# Mutating a minibinder against a STAS domain-containing protein

The binder covers a largely helical surface on a STAS domain-containing protein from an Acidobacteriota bacterium. Aliphatic side chains make up much of this patch, with charged groups and short stretches of loop alongside them. All structures and binding effects here are inferred by computation, and none has been measured.

Target sequence: MGKSRRIMQKVRTPVLIQRLPARFNAGQVRAIMQELQPFLKADRPRVVFDLSQVEEMDAASVDMLLQCMSDASKRDGDVKLVSPSVRAMVILELTQLDRLFEIFESPEEASASFGGPFTASQTEDLLLGLPSASLGHLEAEQA

Starting binder, 85 residues: RKIRKKFSGFDEYLREIFAIFRSLMQKAFEEKLSEEPVVEELTKLKEKFEEDYDLPGDEKSFLKNVIDIAIFILKKILEALRKKR

In silico complex, binder last:
């Protein structure tokens, strides 16, 4: 009677929805990353960044998005984006992060997209198909 | 591009940044680009924004940030390509 409930809770990590600030730049990145660390270190982290308020980004904020995706992918997780403002979308297009990240119109759509095969073995097989090779070469050069 | 109905100098500058960045990206992957021309060409464009007194300050600041991001990404790509060699 209670076994199926325990198995479900064990396998599924909660979706973290993080709203990024209007000035999403080097001054904010360290604090945001410190707050994210416990979630990115979880098994199969599921992270959603809400970009709807973002009016400013810089190289540090772009680097943060790349680092979060790398960290999540190493643990068979993912990072998704929601509602990029006009200015945020310009940055995503320039950097081609719009090809790396799935972008949704609402947090509900992004959260629902994590459905499906989140069992340990199935999720691992699917996540190995992520384009970590292209992301990996950029991150290997961050230092 | 379904971002805005109205066009301004801001949109024209964005198109110019994207055109230059795309050209430099292509040259980098064809192994025809070194770091110095990347920084020089994009820095000239940033100076052009700074001298445009008709451009609103918030738009000018944003365009300079876009240039700085473009330089950051191109330098990372060039460094990765050099290590591969």
């Amino acid at each position: 009677m209670g076994k199926s409930r325990r198995i479900m809770q064990k396998v599924r990590t909660p979706v973290l929805i993080q709203r990024l600030p209007a000035r999403f730049n080097a001054g904010q990145v360290r604090a945001i990353m410190q707050e994210l660390q416990p979630f990115l270190k979880a098994d199969r982290p599921r992270v959603v960044f809400d970009l709807s308020q973002v009016e400013e980004m810089d190289a540090a904020s772009v680097d943060m998005l790349l680092q979060c995706m790398s960290d999540a992918s190493k643990r068979d997780g993912d990072v998704k984006l929601v509602s990029p403002s006009v200015r945020a979308m310009v940055i995503l297009e320039l950097t081609q992060l719009d090809r790396l990240f799935e972008i949704f119109e609402s947090p509900e759509e992004a959260s629902a997209s994590f459905g499906g095969p989140f069992t340990a073995s199935q999720t691992e097989d699917l996540l190995l198909g992520l384009p970590s090779a292209s992301l990996g070469h950029l991150e290997a050069e961050q230092a | 591009r379904k971002i805005r109905k109205k066009f301004s100098g801001f949109d024209e500058y964005l198109r110019e940044i994207f055109a230059i960045f795309r050209s430099l990206m292509q040259k980098a992957f064809e192994e025809k680009l070194s770091e110095e021309p990347v920084v020089e060409e994009l820095t000239k464009l940033k100076e052009k924004f700074e001298e445009d007194y008709d451009l609103p300050g918030d738009e000018k600041s944003f365009l300079k940030n876009v240039i700085d991001i473009a330089i950051f990404i191109l330098k990372k790509i060039l460094e990765a390509l050099r290590k591969k060699r």

The patch includes the target's nonpolar Ala59, Val62, Val90, Ile91 and Leu94 and its charged Asp58, Asp63, Arg87 and Glu93. The starting binder meets it with helices 2 and 4. Each variant is made from the running best, initially the starting design, and compared with it.

## Variant 1: I3Y

With I3Y, the binder is predicted to be on par with the running best. Ile3, in binder helix 1, has no steady contact with the target, and tyrosine finds none either, although the pose shifts. The mutation is not kept.

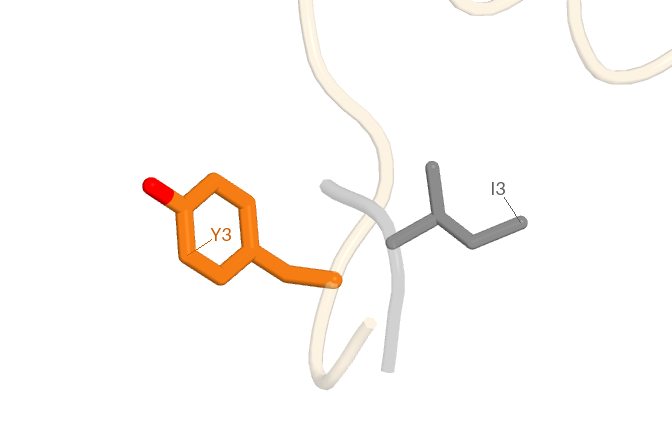
Close-up of I3Y, with the old binder laid onto the new pose, the old side chain gray and the new one orange; target residues, elsewhere blue, are too distant to be drawn. Each close-up shows one of several predicted models, with close polar atoms joined by dashes; the description keeps to bonds found in a majority of the models.

## Variant 2: V66F

The change is V66F, and the predicted hold on the target is far looser. Val66, in binder helix 4, rests against the target's Ile91. With phenylalanine, the binder cannot be placed reliably, which suggests that the ring is too bulky for this space. Val66 stays.

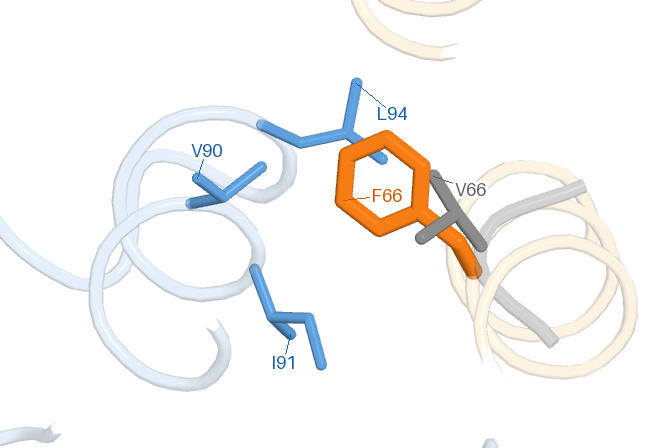
Close-up of V66F with target residues Val90, Ile91 and Leu94.

## Variant 3: I3F

Provided I3F is present, the binder's hold is expected to stay about the same. Like isoleucine and tyrosine, phenylalanine at this helix 1 position makes no lasting target contact. Neither aromatic ring seems to offer anything here, and Ile3 is retained.

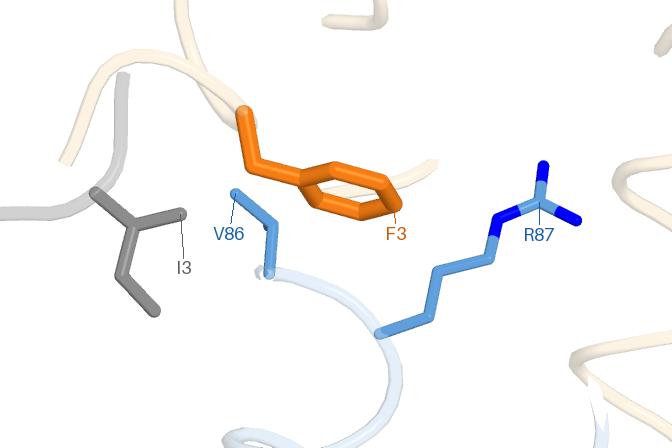
Close-up of I3F, the old binder laid onto the new pose, with target residues Val86 and Arg87.

## Variant 4: L14Y and I69V

L14Y and I69V together give a predicted poorer binder than the running best. In helix 2, Tyr14 touches the target's Val90 as leucine does. In helix 4, Val69 keeps isoleucine's contacts with the target's Asp58, Val62 and Ile91.

The pose shifts, however: binder Ala70 reaches target Leu94, while binder Phe18 leaves target Val90. Enlarging one side chain and shortening another may seat the helices less well, but the effects cannot be separated. Both mutations are dropped.

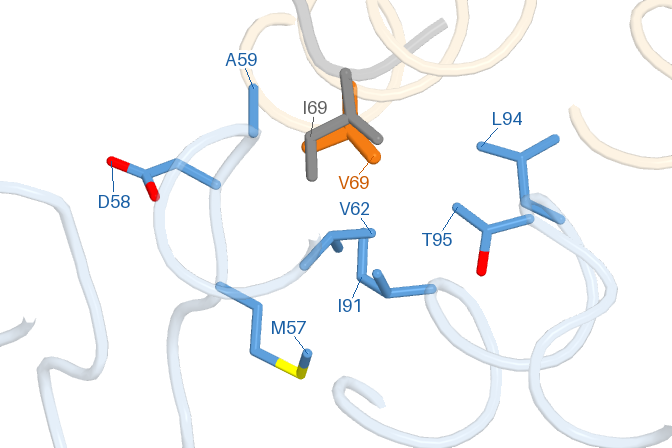
Close-up of I69V with target residues including Asp58, Val62 and Ile91.

## Variant 5: F18R and I69K

The changes are F18R and I69K, and the modelled hold is far looser. Phe18 in binder helix 2 lies against the target's Val90, Glu93 and Leu94, and binder Ile69 against Asp58, Val62 and Ile91. The variant has no dependable bound pose. Although acidic partners are nearby, putting charges against so much nonpolar surface probably costs too much, at either position or both. Neither mutation is kept.

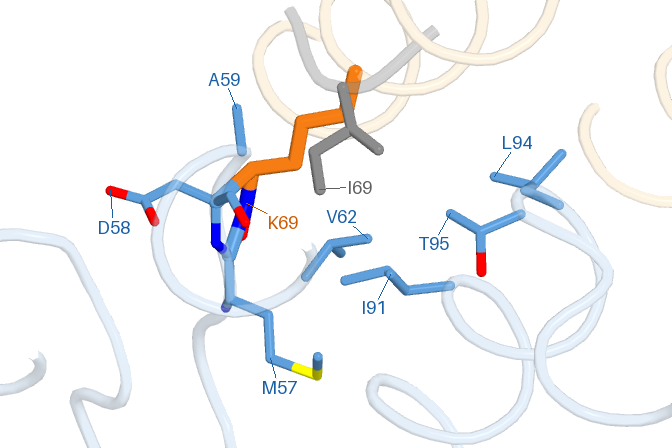
Close-up of I69K with target residues including Asp58, Val62 and Ile91.

## Variant 6: F21N and I77F

Provided F21N and I77F are present, the hold is predicted to tighten. Phe21 in binder helix 2 simply leans on the target's Leu94, whereas Asn21 keeps that contact and adds a hydrogen bond to the Leu94 backbone. A small amide can thus find a polar partner even at a hydrophobic residue.

In helix 4, Ile77 has no steady partner, while Phe77 reaches the target's Pro131. The pose also shifts, and neither mutation can take the credit alone. Both are carried forward in the new running best.

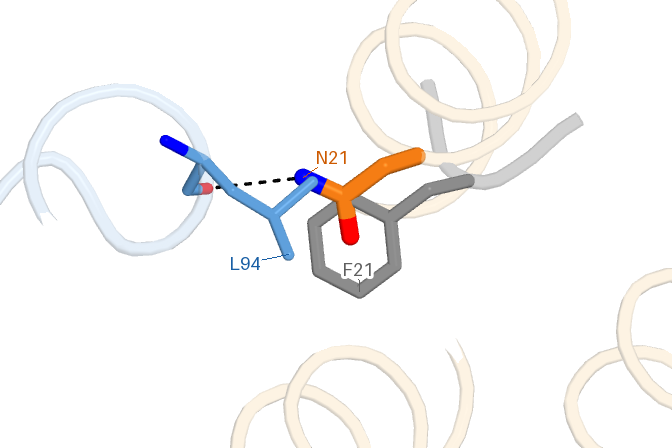
Close-up of F21N with target residue Leu94.

## Variant 7: V66I

V66I yields a predicted better binder than the running best. In the current pose, binder Val66 only grazes the target's Ile91 and Leu94. Isoleucine settles against Ile91, although binder Leu14 loses its packing against target Val90. One extra carbon plausibly closes a small gap without the bulk of phenylalanine. This variant becomes the running best.

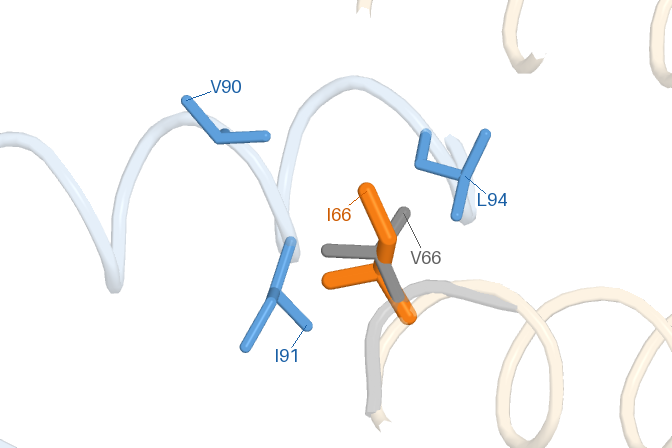
Close-up of V66I, the old binder laid onto the new pose, with target residues Val90, Ile91 and Leu94.

## Variant 8: I17T and A19G

The changes are I17T and A19G, and the computed hold is far looser. Both lie in binder helix 2, where Ile17 just brushes the target's Leu94 and Ala19 has no steady contact. Neither replacement engages the target. The pose shifts, and the backbone of binder Arg22 gains a hydrogen bond to target Gln96.

These contacts do not explain so large a loss. Threonine and glycine both favor helices less than the residues they replace, so helix 2 may be destabilized. The pair is discarded.

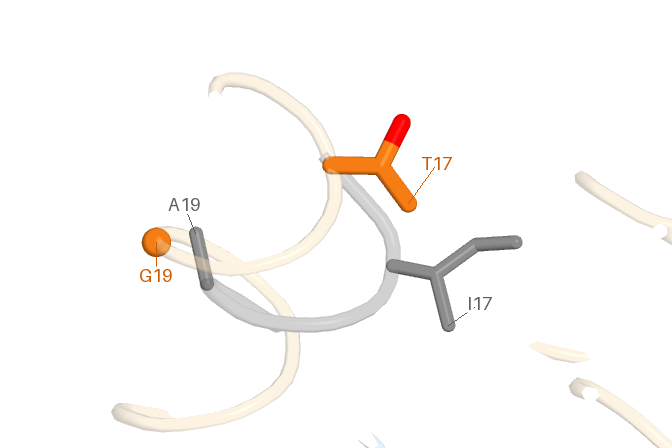
Close-up of I17T and A19G, the old binder laid onto the new pose, with no target residue near enough to draw.

## Variant 9: D58W

With D58W present, the hold is expected to loosen. The binder's Asp58, in helix 4, forms a salt bridge with the target's Arg87, which tryptophan only skims. The pose moves, and binder Phe62 loses contact with target Ile91. Removing the charge pair is a likely cause, and Asp58 stays.

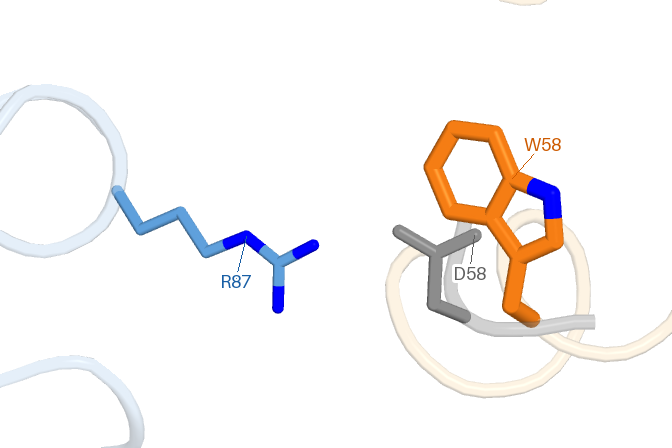
Close-up of D58W with target residue Arg87.

## Variant 10: F18L

F18L makes for a predicted poorer binder than the running best. Binder Phe18 spans the target's Val90, Glu93 and Leu94, but leucine reaches only Leu94. Elsewhere, binder Leu14 and Ile69 pick up target Val90 and Leu94 respectively, while binder Phe62 loses Ile91. Hydrophobicity alone apparently cannot replace the breadth of the ring, and Phe18 is retained.

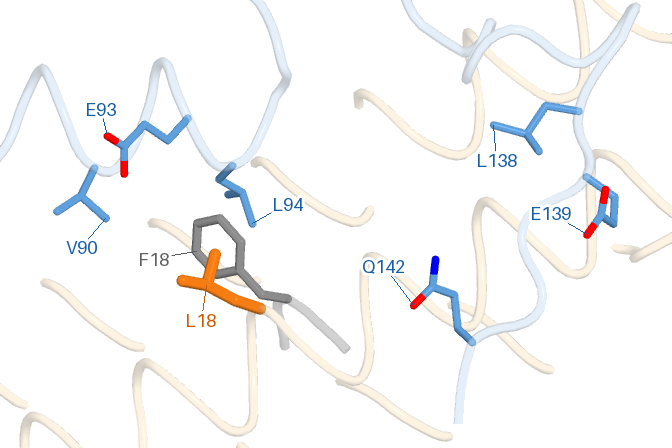
Close-up of F18L with target residues including Val90, Glu93 and Leu94.

## Variant 11: A19I

The change is A19I, and the predicted hold is neither tighter nor looser. Neither side chain at this helix 2 position steadily touches the target, though binder Leu14 regains target Val90. The position seems to tolerate extra bulk without profiting from it. The mutation is not carried forward.

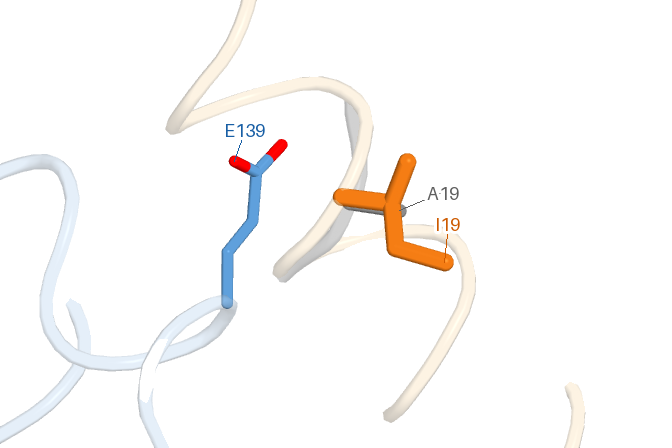
Close-up of A19I with target residue Glu139.

## Variant 12: D58E

Provided D58E is present, the modelled hold stays much as it is. Glutamate preserves the salt bridge to the target's Arg87, and binder Leu14 and Arg22 gain contacts with target Val90 and Leu135 respectively. Set beside the tryptophan result, this suggests that negative charge matters more here than exact length. The running best keeps Asp58.

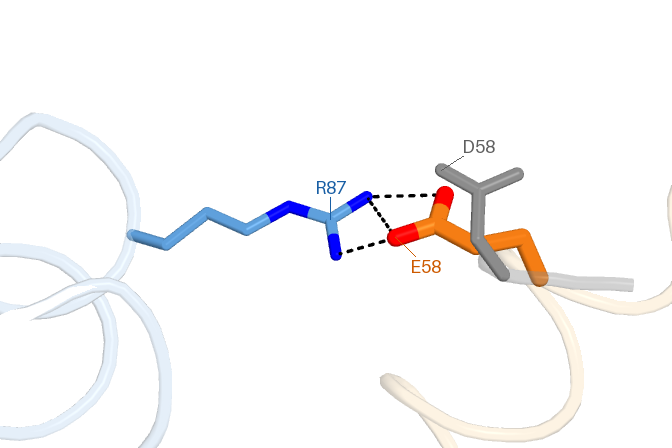
Close-up of D58E with target residue Arg87.

## Variant 13: L14A and F29T

With L14A and F29T, the binder is predicted to be poorer than the running best. Binder Leu14 lightly touches the target's Val90, whereas Ala14 meets Leu94 in a shifted pose. Binder Phe29, also in helix 2, rests on target Ser132, a contact that threonine gives up.

Helix 4 gains contacts with the target's Leu94, Thr95 and Leu97, but binder Phe18 loses Val90 and Glu93, and binder Asn21 no longer packs against Leu94. The smaller side chains may let helix 2 settle less favorably, though neither is tested alone. Both are dropped.

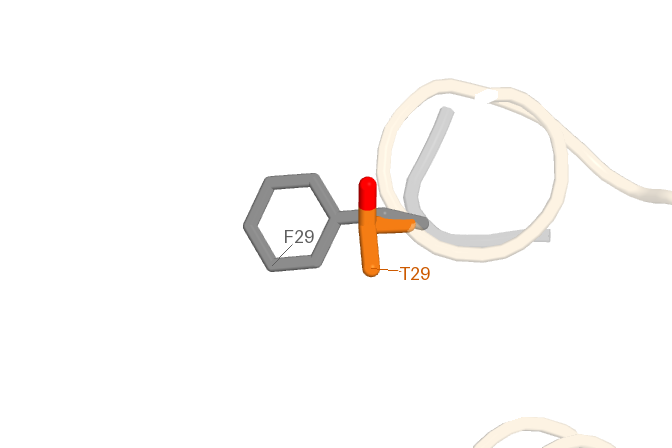
Close-up of F29T, the old binder laid onto the new pose, with no target residue near enough to draw.

## Variant 14: F18H and R22K

The changes are F18H and R22K, and the computed hold is looser. His18 keeps the target's Leu94 but loses Val90 and Glu93. Further along helix 2, Arg22 grazes target Leu135, and Lys22 instead grazes Gln96 and Glu139. Binder Leu14 and Ile66 gain target Leu94 and Ile69 gains Thr95, while Asn21 loses its packing against Leu94.

The smaller, more polar ring is a plausible cause, but this pair does not isolate it. Neither mutation is kept.

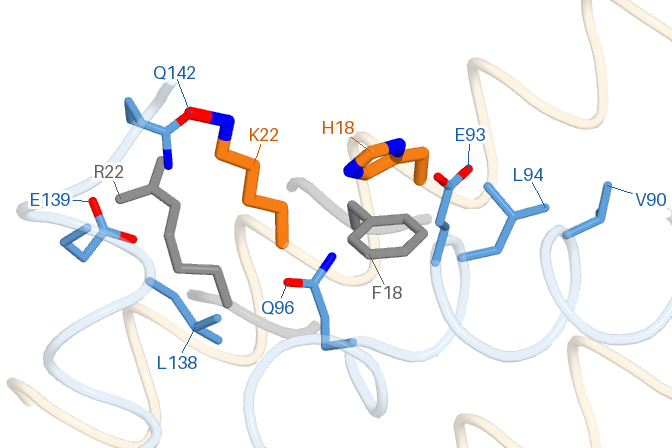
Close-up of F18H and R22K with target residues including Val90, Glu93, Leu94, Gln96 and Glu139.

## Variant 15: F72N

Once F72N is present, the hold is predicted to loosen greatly. Phe72, in binder helix 4, covers the target's Ala59 and Asp63. Asparagine retains only Ala59, and the pose shifts. The broad ring probably steadies this part of the interface in a way that a short amide cannot. Phe72 stays.

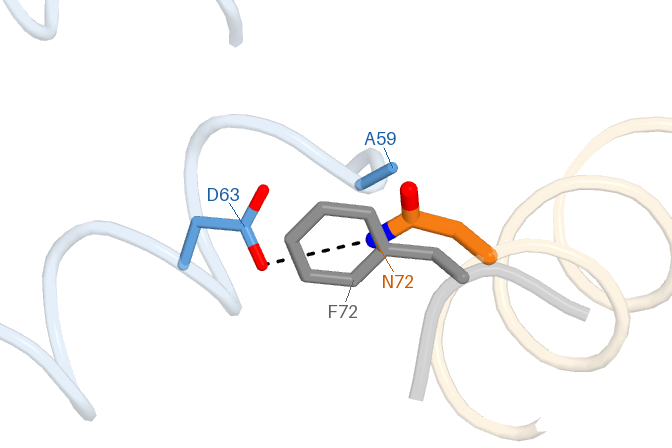
Close-up of F72N with target residues Ala59 and Asp63.

## Variant 16: I66E

I66E gives a predicted far poorer binder than the running best. Binder Ile66 sits against the target's Ile91, and with glutamate no trustworthy pose emerges. Burying a carboxylate on this nonpolar surface would strip away its water without supplying a countercharge, which may explain the loss. Ile66 is retained.

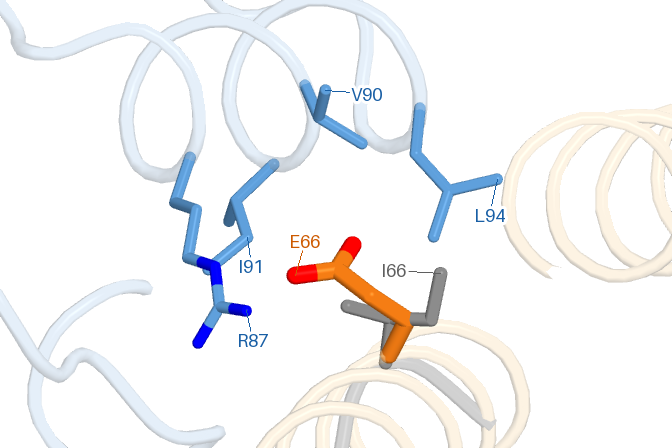
Close-up of I66E, the variant laid onto the earlier design's pose, with target residues Arg87, Val90, Ile91 and Leu94.

## Variant 17: F18Y

The change is F18Y, and the expected hold is far looser. Tyr18 touches the target's Leu94 but loses Val90 and Glu93, while binder Ile66 gains Leu94. The added hydroxyl may push the ring out of its seat. Leucine and histidine lose the same contacts at less cost, so contacts alone do not explain the size of the drop. Phe18 stays.

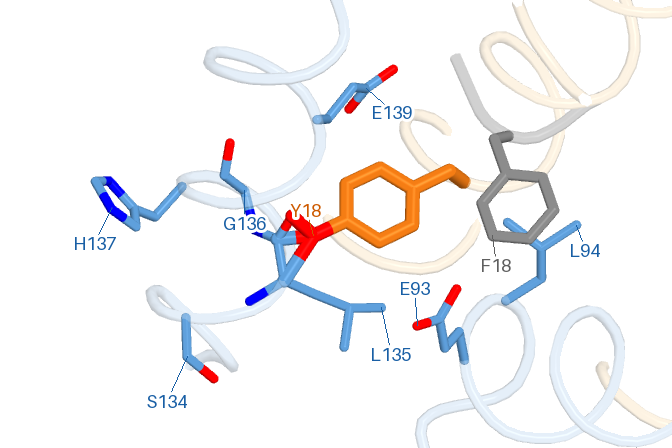
Close-up of F18Y with target residues including Glu93, Leu94, Leu135 and Glu139.

## Variant 18: R22K

With R22K alone, the hold is predicted to remain about level. The binder trades a glancing contact with target Leu135 for one with Gly136, and its Leu14 regains target Val90. Because this swap is tolerated, F18H becomes the likelier source of the loss in variant 14. Arg22 is kept.

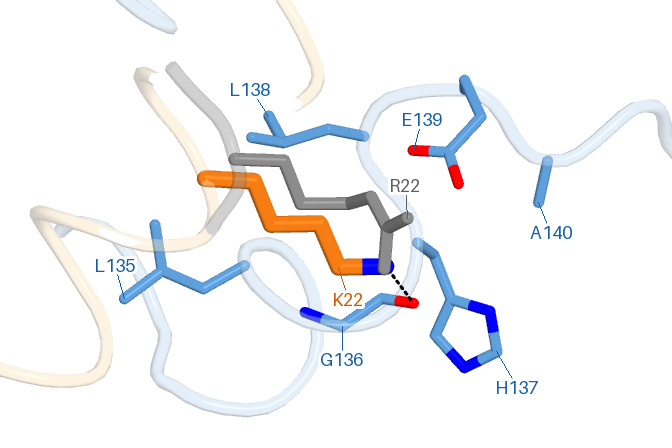
Close-up of R22K with target residues including Leu135, Gly136 and Glu139.

## Variant 19: F77V

F77V produces a predicted better binder than the running best. Binder Phe77 lies against the target's Leu128 in the current pose. Valine has no steady target contact, but binder Ile66 now also reaches target Leu94. Shedding a bulky peripheral ring may let helix 4 sit better on the main patch. The mutation is carried forward.

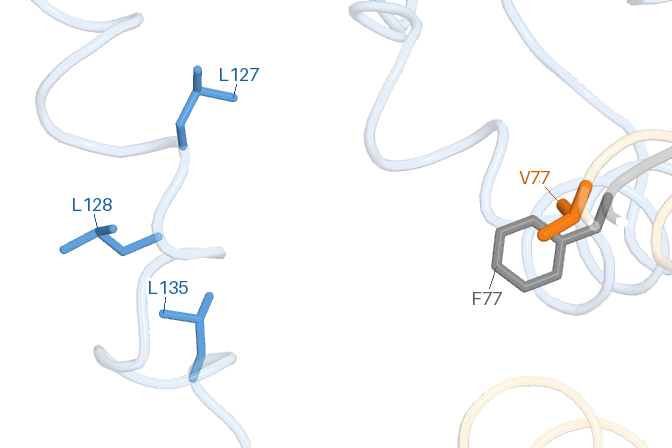
Close-up of F77V with target residues Leu127, Leu128 and Leu135.

## The final design

Variant 19 is the overall best. It carries F21N, V66I and I77V relative to the start, and is predicted to be a far better binder, with a confidently modelled interface.

Final sequence: RKIRKKFSGFDEYLREIFAINRSLMQKAFEEKLSEEPVVEELTKLKEKFEEDYDLPGDEKSFLKNIIDIAIFILKKVLEALRKKR

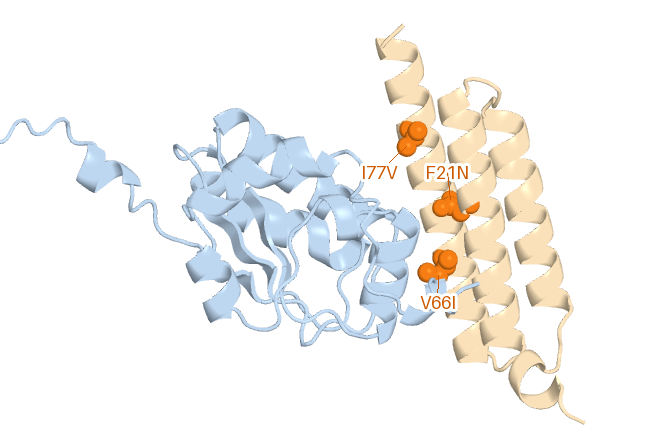
The whole final complex, with the target pale blue, the binder pale orange and side chains that differ from the start as orange spheres.

## What this target wants from a binder

The predictions favor closely fitted nonpolar side chains over the target's Val90, Ile91 and Leu94. Binder position 18 does best with phenylalanine, and position 66 with isoleucine, while Phe62 covers target Arg87, Val90 and Ile91. Further along binder helix 4, the ring of Phe72 lies over target Ala59 and Asp63, and Ile69 and Ile73 extend the aliphatic packing, though neither isoleucine is tested alone.

Polar residues are favored where they have a partner. An acid at binder position 58 pairs with target Arg87. In the final model, binder Asn21 and Asn65 hydrogen-bond to the backbones of target Leu94 and Met57 respectively, and binder Lys76 forms a salt bridge with target Asp63, although their separate contributions are unknown. Valine is preferred to phenylalanine at binder position 77, and the single swaps at 3, 19 and 22 make little difference.

The predictions argue against an aromatic ring or an acid at binder position 66, a short polar residue at 72, and a bulky neutral one at 58. They also disfavor replacing Phe18, even with tyrosine. Less certainly, since the evidence comes from paired mutations, they discourage a charge at 69 and changes that may weaken helix 2.